The target was the flagellar assembly factor FliW from Planococcaceae, or possibly one domain of it, and the binder was a nanobody.

Target sequence: MNTTFQLPEGLLGFEDIQELTLTPVDVPFDATFYELQSSEVGIGFIAVDPFKIESSYKVALDEDTLEKLEVEASEDVIVLSLVTLKKSLDTSTTNLKAPLIFNLRTKKAIQWVHTSTDFSVKHPLKGDA

Starting nanobody: DVQLVESGGGLVNPGGSLRLSCAASGRTISRRPMGWFRQAPGKEREFVVAIRWGGKTHDAVSLEGRFTISRDNAKNTVYLQINSLRPEDTAVYYCASLRDFTLARLDRLGRYDYWGQGTLVTVSS

Predicted complex (target, then binder):
Amino acid sequence: MNTTFQLPEGLLGFEDIQELTLTPVDVPFDATFYELQSSEVGIGFIAVDPFKIESSYKVALDEDTLEKLEVEASEDVIVLSLVTLKKSLDTSTTNLKAPLIFNLRTKKAIQWVHTSTDFSVKHPLKGDA
Amino acid sequence: DVQLVESGGGLVNPGGSLRLSCAASGRTISRRPMGWFRQAPGKEREFVVAIRWGGKTHDAVSLEGRFTISRDNAKNTVYLQINSLRPEDTAVYYCASLRDFTLARLDRLGRYDYWGQGTLVTVSS
Repeated sequence: MNTTFQLPEGLLGFEDIQELTLTPVDVPFDATFYELQSSEVGIGFIAVDPFKIESSYKVALDEDTLEKLEVEASEDVIVLSLVTLKKSLDTSTTNLKAPLIFNLRTKKAIQWVHTSTDFSVKHPLKGDA
Repeated sequence: DVQLVESGGGLVNPGGSLRLSCAASGRTISRRPMGWFRQAPGKEREFVVAIRWGGKTHDAVSLEGRFTISRDNAKNTVYLQINSLRPEDTAVYYCASLRDFTLARLDRLGRYDYWGQGTLVTVSS
């Protein structure tokens, strides 16, 4: 099911993008992928469920982010990390440092940045890195 | 940050029920994912049940729904209700916590930042 989210603060490096439509993508990979499309700006991205990519992944959201997204429950929220496509998904990477946080109930989203150095902006999609 | 103290362990008969408590201090737990784990003698610590900071719960399928987690925010306490106790449920039971508003896979013991000391449950044979 396609769902459109409002991003009032935009994306890092693409601050003009203030809405994204999420569409599930069926790919032969052991992880869930989404296409993120801004019809108003005409730009698209691929994103992946980071919890399927790195089993140790966790996101401790701050109070300011919860207020901006109007989050009331953890069940409201999904987390996706942008993918940099290479020749194949096996050699592609995902940005675990700055994931997107979506509130399914309010249809708001924000790009959130880890304060720790534990997670890479170029984390491989394949392997146990 | 948060200190967790489990209580309510002891000797119980097979088929009985027991409620364990995990009292938290230093920080409120109302917005924290919380989990219960257990470790039988000679075995690795295993997942029992967890609660997300929104209140949704997850349990280990192998435990057949006999274990239920609940939270009382007014008492800053998490409970583990154990029903239809079996001798194989004999273990030290541990309460664990993550930081506020953490999104993570709750069935992985390596994700939890804070742990209690454990409480021993012995089911007689």

The site comprised a target loop from Ser55 to Leu61 and nearby residues, including Phe51, Glu63, Leu66, Ser74 and Glu75 in helices and Val77 in a strand. The nanobody met it with its CDR2 and CDR3 loops. Numbering is sequential along each chain rather than by an antibody scheme, and residues belong to the binder unless marked as the target's.

All structures and outcomes were computed, with each verdict resting on a modelled interface rather than an experiment. Each trial was made from, and compared with, the current lead, the best design up to that point.

## Trial 1: Arg111His

Arg111 in CDR3 lay against target Ser56 and hydrogen-bonded to its backbone, while its own backbone bonded to target Lys58. Histidine was predicted to improve binding and was carried forward. It kept the Lys58 bond, bonded to the backbone of target Ser55, and rested against target Ser56 and Lys58. Phe101 also gained contact with target Glu63. The compact ring may have fitted this loop better than the long arginine.

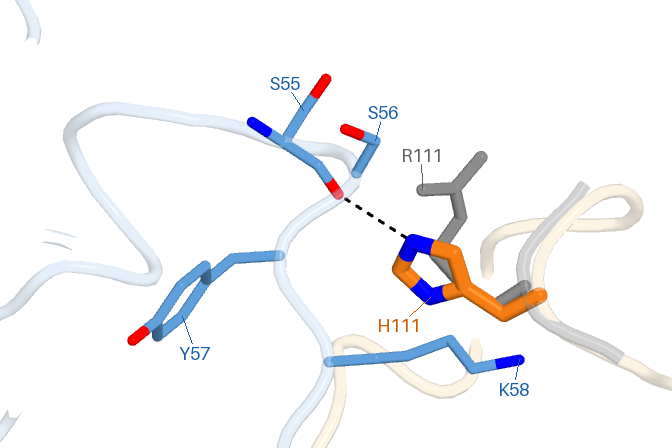
Arg111His beside target Ser55 to Lys58, with the old side chain gray, the new one orange and target residues blue. Dashes in these pictures mark polar contacts in a single prediction; a bond that most other predictions lack is treated as absent in the text.

## Trial 2: Leu103His

Leu103 in CDR3 paired backbone to backbone with target Val59. The calculation disfavored histidine. The pairing survived, and the ring reached target Ser74 and Val77, hydrogen-bonding to the serine's backbone. That bond may not have repaid the cost of placing a polar ring in partly hydrophobic surroundings.

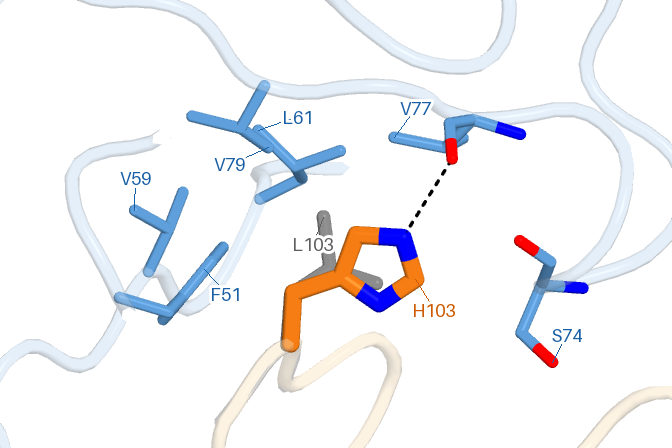
Leu103His among target Phe51, Val59, Leu61, Ser74 and Val77.

## Trial 3: Phe101Tyr

Phe101 in CDR3 paired with the backbone of target Leu61 and lay against target Leu61, Glu63 and Leu66. With tyrosine, predicted binding was essentially unchanged, and the mutation was not kept. The pairing and leucine contacts persisted without the Glu63 contact, suggesting that the ring did the work and the hydroxyl added little.

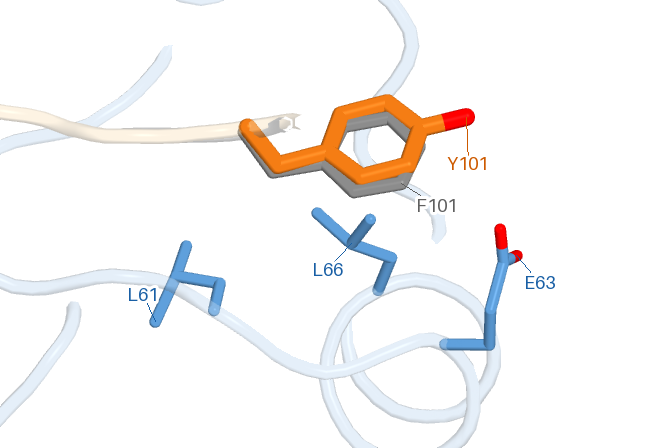
Phe101Tyr with target Leu61, Glu63 and Leu66.

## Trial 4: Lys56Gln, Phe101Arg, Asp113Tyr

Lys56 in CDR2 contacted target Glu75, Phe101 covered target Leu61 and Leu66, and Asp113 in CDR3 formed a salt bridge with target Lys58. Together, the mutations gave a predicted loss. Gln56 preserved the lysine's contacts and Arg101 gained a salt bridge to target Glu63, but Tyr113 offered Lys58 only a hydrogen bond, and His111 lost its bond to that residue. A looser hold on Lys58, or a charge beside the leucines, could have been responsible.

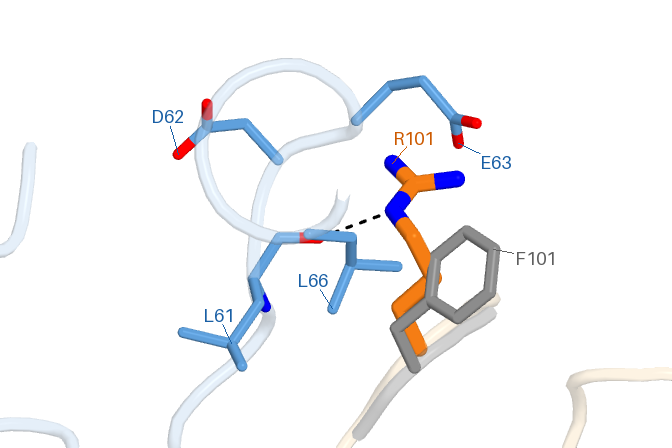
Phe101Arg with target Leu61, Asp62, Glu63 and Leu66.

## Trial 5: Trp53Tyr, Asp100Ala

Trp53 in CDR2 rested on target Val71, Ala73 and Ser74, whereas Asp100 in CDR3 only grazed target Leu61. Predicted binding was much weaker after both were replaced. Tyr53 nevertheless covered the same patch and added hydrogen bonds, and Ala100 remained peripheral. Gly54 lost its bond to target Ser74 and His111 its packing against target Lys58, but the contacts did not readily explain so large a drop.

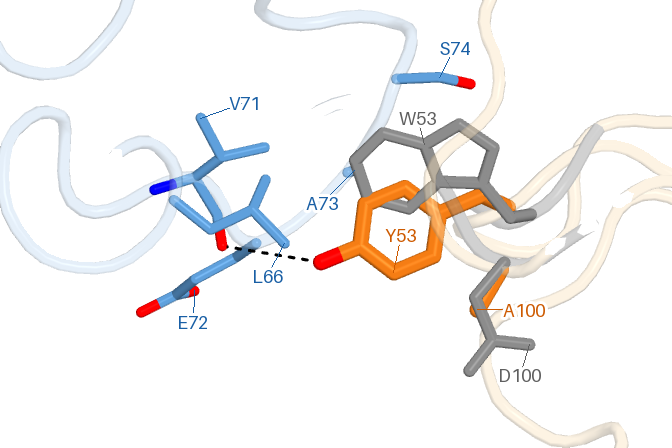
Trp53Tyr and Asp100Ala with target Leu66 and Val71 to Ser74.

## Trial 6: Phe101Tyr, Thr102Pro

Phe101 paired with target Leu61, and its neighbor Thr102 leaned on target Lys58. This combination was strongly disfavored by the calculation, and the nanobody could not be placed reliably. Since Tyr101 alone had been tolerated, proline was the likelier cause. Its ring restricts the backbone and may have distorted the segment that paired with the target loop.

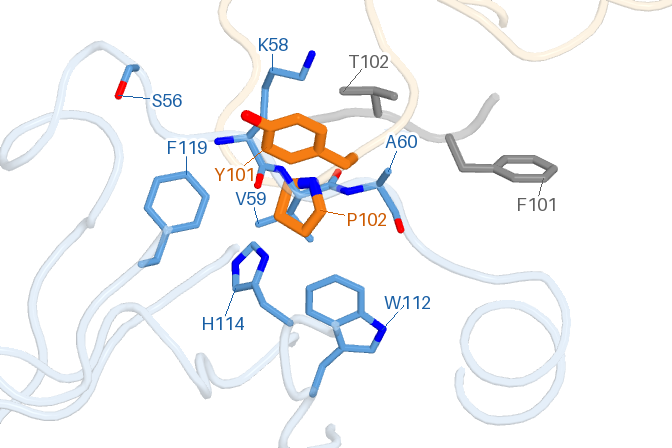
Phe101Tyr and Thr102Pro overlaid on the current lead's pose, near target Ser56, Lys58, Val59 and Ala60.

## Trial 7: Gly110Glu

Gly110 in CDR3 had no consistent contact with the target. Glutamate made no appreciable difference to the prediction and was not retained. It found no steady partner either, which probably explained the tolerance, although Arg108 gained a hydrogen bond to target Ser55.

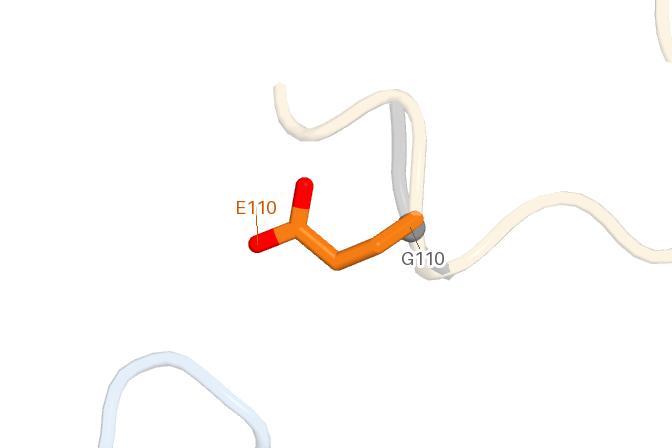
Gly110Glu, with no target residue close enough to draw.

## Trial 8: Arg52Ser, Lys56Tyr

In CDR2, Arg52 skimmed target Ser74 and Glu75, while Lys56 lay against that glutamate and bonded to it through the binder backbone. The pair of mutations was predicted to impair binding. Ser52 hydrogen-bonded to target Glu75, but Tyr56 lost the backbone bond, and His111 no longer packed against target Lys58. Removing both positive charges near an acidic residue may have contributed.

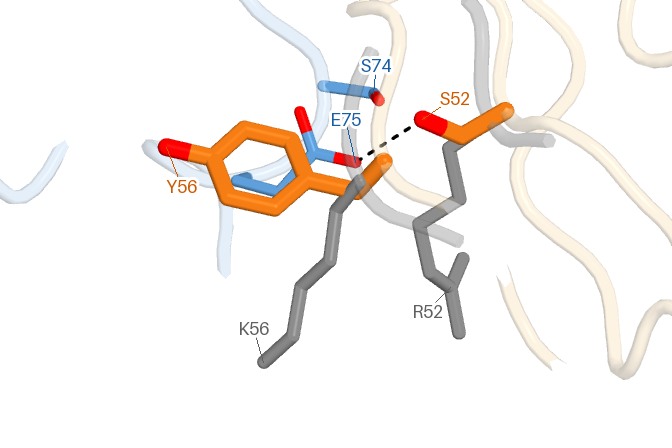
Arg52Ser and Lys56Tyr beside target Ser74 and Glu75.

## Trial 9: Arg52His, Trp53Thr, Thr102Leu

Arg52 sat at the fringe of target Ser74 and Glu75, Trp53 covered target Val71, Ala73 and Ser74, and Thr102 touched target Lys58. The variant was computed to be about level with the current lead, which stood. His52 and Thr53 hydrogen-bonded to target Ser74, the CDR2 backbone gained bonds to target Glu75, and Leu102 extended to target Ala60. These additions may have offset the loss of the tryptophan's packing and of Phe101's pairing with target Leu61.

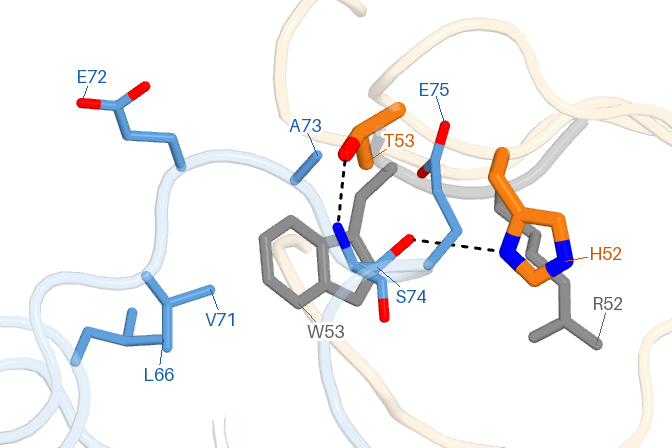
Trp53Thr and Arg52His with target Leu66 and Val71 to Glu75.

## Trial 10: Phe101Ile, Ala104Thr, His111Phe

Phe101 lay on target Leu61, Glu63 and Leu66, Ala104 on target Lys58, and His111 along target Ser55, Ser56 and Lys58. A large predicted loss followed these CDR3 mutations, with no dependable binding geometry. Branched side chains at 101 and 104 may have crowded the paired backbones, though no single mutation could be blamed.

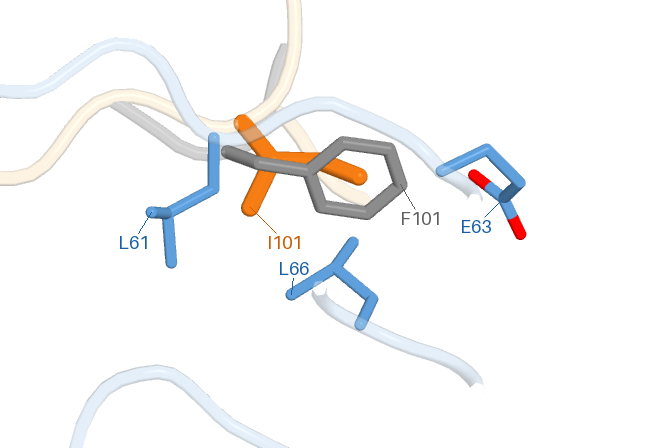
Phe101Ile with target Leu61, Glu63 and Leu66.

## Trial 11: Asp113Asn

Asp113 formed the salt bridge with target Lys58. Its uncharged counterpart left predicted binding about the same and was not adopted. Asn113 only brushed the lysine, Thr102 lost contact with it, and Arg108 bonded to target Ser55. The bridge thus appeared dispensable, as ion pairs exposed to water often are.

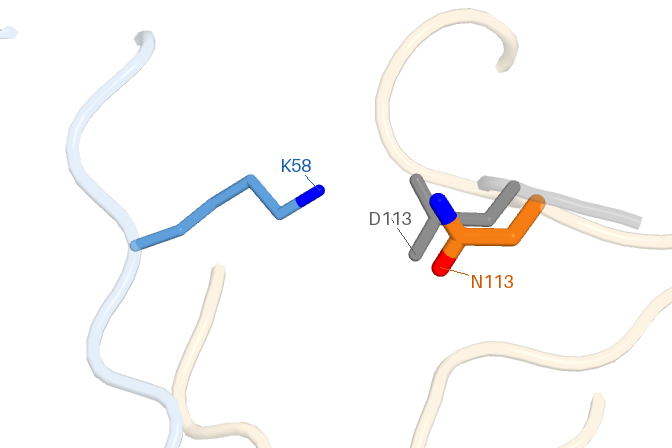
Asp113Asn beside target Lys58.

## Trial 12: Gly55Asp

Gly55 in CDR2 made only glancing contact with target Glu75. The calculation was indifferent to aspartate, so glycine stayed. Asp55 remained just as marginal, perhaps too distant for the like charges to matter. The bond from Arg108 to target Ser55 appeared again without evident benefit.

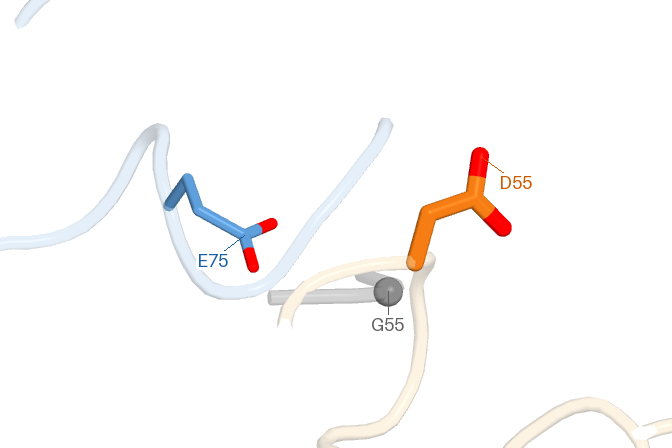
Gly55Asp near target Glu75.

## Trial 13: Leu98Ala, Thr102Leu, Leu103Arg

In CDR3, Leu98 and Thr102 both pressed against target Lys58, and Leu103 paired with target Val59. The mutations were predicted to impair binding severely, and no trustworthy pose emerged. Leu102 had been accommodated in trial 9, so more plausible causes were lost packing at 98 or a charge at 103, near the target's valines.

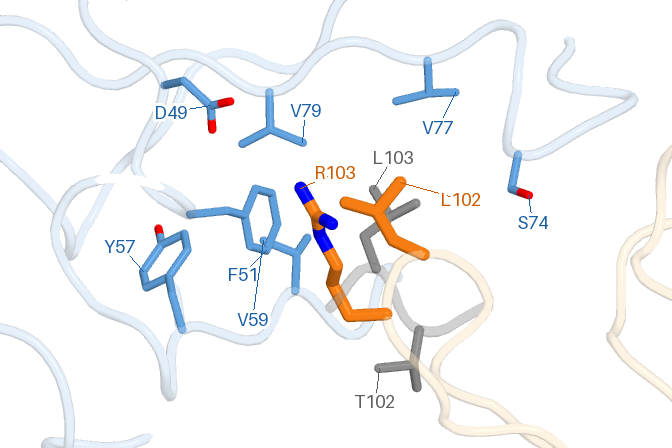
Leu103Arg and Thr102Leu with target Phe51, Tyr57, Val59, Ser74 and Val77.

## Trial 14: Phe101Tyr, Leu103Tyr, His111Ala

Phe101 and Leu103 paired with target Leu61 and Val59, respectively, while His111 contacted target Ser55, Ser56 and Lys58. Predicted binding was much stronger, and the triple mutant became the current lead.

Both pairings held. Tyr103 lay against target Leu61, Ser74 and Val77 and hydrogen-bonded to the serine's backbone. Tyr101 reproduced the phenylalanine's contacts, and Ala111 kept only its backbone bond to target Lys58. Thr102 reached target Ala60 and Arg105 target Phe51, although Gly54 and Lys56 lost their backbone bonds to the target. Tyr103 seemed the likeliest contributor, offering a hydrogen bond like histidine's on a larger, more hydrophobic ring, but it was never tested alone.

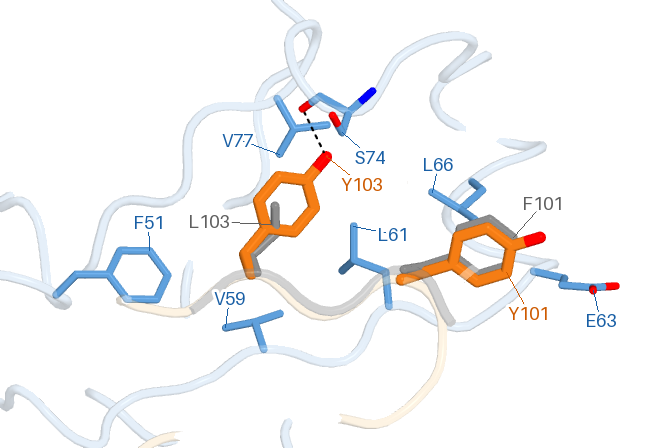
Leu103Tyr and Phe101Tyr with target Val59, Leu61, Glu63, Leu66, Ser74 and Val77.

## Trial 15: Arg52Thr, Gly54Asp

Arg52 and Gly54 now scarcely reached target Ser74. Their replacement produced a predicted gain, and both mutations were carried forward. Thr52 stayed marginal, whereas Asp54 settled against target Ala73 and Ser74, hydrogen-bonding to the serine's side chain and backbone. Tyr101 lost its packing against target Leu61. Asp54 also approached the like charge of target Glu75, but a new salt bridge from Lys56 to that glutamate may have eased the repulsion. The contacts pointed to Asp54, although the mutations were not separated.

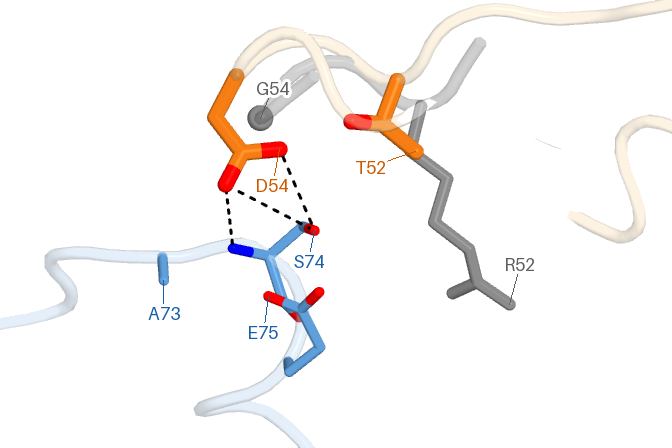
Gly54Asp and Arg52Thr beside target Ala73, Ser74 and Glu75.

## Trial 16: Tyr103Asp, Asp113Gly

Tyr103 spanned target Leu61, Ser74 and Val77, and Asp113 bridged to target Lys58. The calculation heavily disfavored the double mutant and gave it no reliable placement. Because the bridge had seemed expendable in trial 11, exchanging the ring for a short acid among hydrophobic residues was the more probable cause. Glycine might also have loosened CDR3.

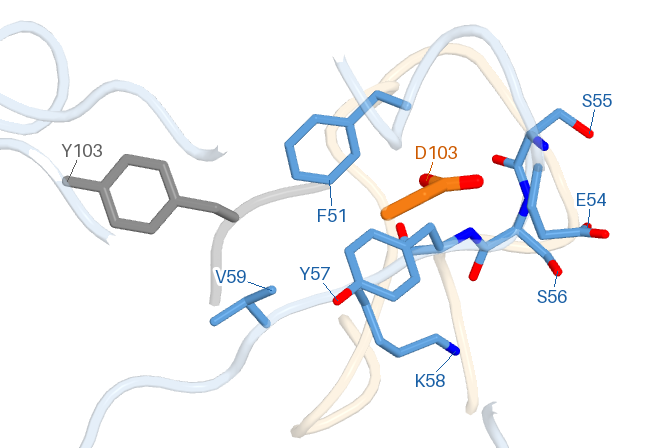
Tyr103Asp overlaid on the current lead's pose, near target Phe51 and Glu54 to Val59.

## Trial 17: Thr52Tyr, Arg105Asn, Arg108Met

Thr52 grazed target Ser74, while Arg105 and Arg108 in CDR3 rested on target Phe51 and Ser55, respectively. Predicted binding hardly moved, and the current lead was retained. Tyr52 packed against that same Ser74, Asn105 bonded to the backbones of target Phe51 and Ser55, and Met108 kept the arginine's contact. Tyr101 lost touch with target Glu63. These positions appeared to accept quite different chemistry, unless opposing effects cancelled.

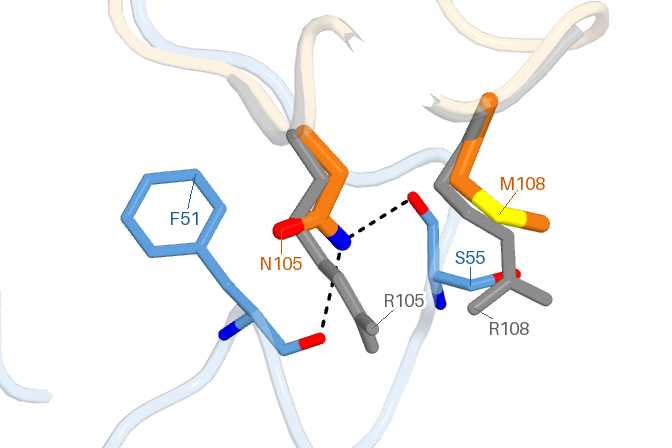
Arg105Asn and Arg108Met with target Phe51 and Ser55.

## Trial 18: Tyr101Asn, Thr102Met

Tyr101 paired with target Leu61 and lay on target Glu63 and Leu66, while Thr102 touched target Ala60. The result was a large predicted loss, with the nanobody's position left uncertain. Small, polar asparagine probably could not replace the ring against the leucine, though an effect of methionine was not excluded.

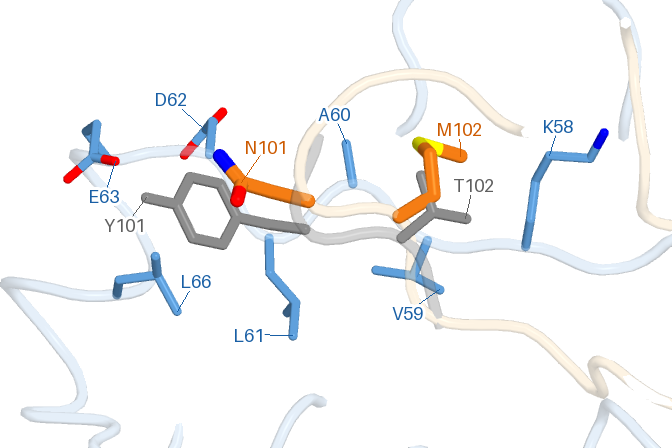
Tyr101Asn and Thr102Met with target Lys58 to Glu63 and Leu66.

## Final design

The best design overall came from trial 15 and differed from the start by Arg52Thr, Gly54Asp, Phe101Tyr, Leu103Tyr and Arg111Ala. Its interface was modelled with confidence, and its predicted binding was much stronger than that of the starting nanobody.

Final sequence: DVQLVESGGGLVNPGGSLRLSCAASGRTISRRPMGWFRQAPGKEREFVVAITWDGKTHDAVSLEGRFTISRDNAKNTVYLQINSLRPEDTAVYYCASLRDYTYARLDRLGAYDYWGQGTLVTVSS

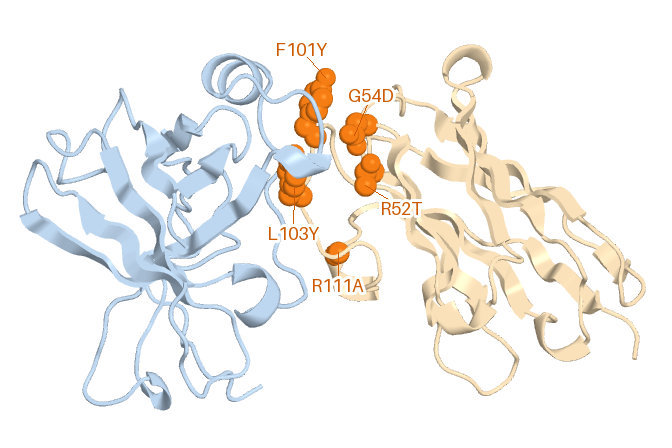
The final complex, with the target pale blue, the binder pale orange and side chains that differ from the start as orange spheres.

## What the predictions favored

The predictions favored a CDR3 whose backbone paired with target Leu61 and Val59, with aromatic side chains at 101 and 103. Phenylalanine and tyrosine served equally at 101, against target Leu66. At 103, the best designs carried tyrosine, which combined hydrophobic contact with a hydrogen bond to the backbone of target Ser74.

In CDR2, the preferred arrangement placed Trp53 over target Val71, Ala73 and Ser74, a hydrogen-bonding aspartate at 54, and Lys56 opposite target Glu75. At 111, the improved designs had histidine or alanine in place of arginine and kept the backbone bond to target Lys58. Positions 55 and 110 tolerated acids, and 113 did not need its charge.

The calculation disfavored histidine at 103. It also disfavored every variant with a charge at 103, a nonaromatic residue at 101, proline at 102 or a replacement for Lys56, as well as Trp53Tyr with Asp100Ala, although these were tested only in combinations. Added hydrogen bonds alone did not reliably bring a predicted gain.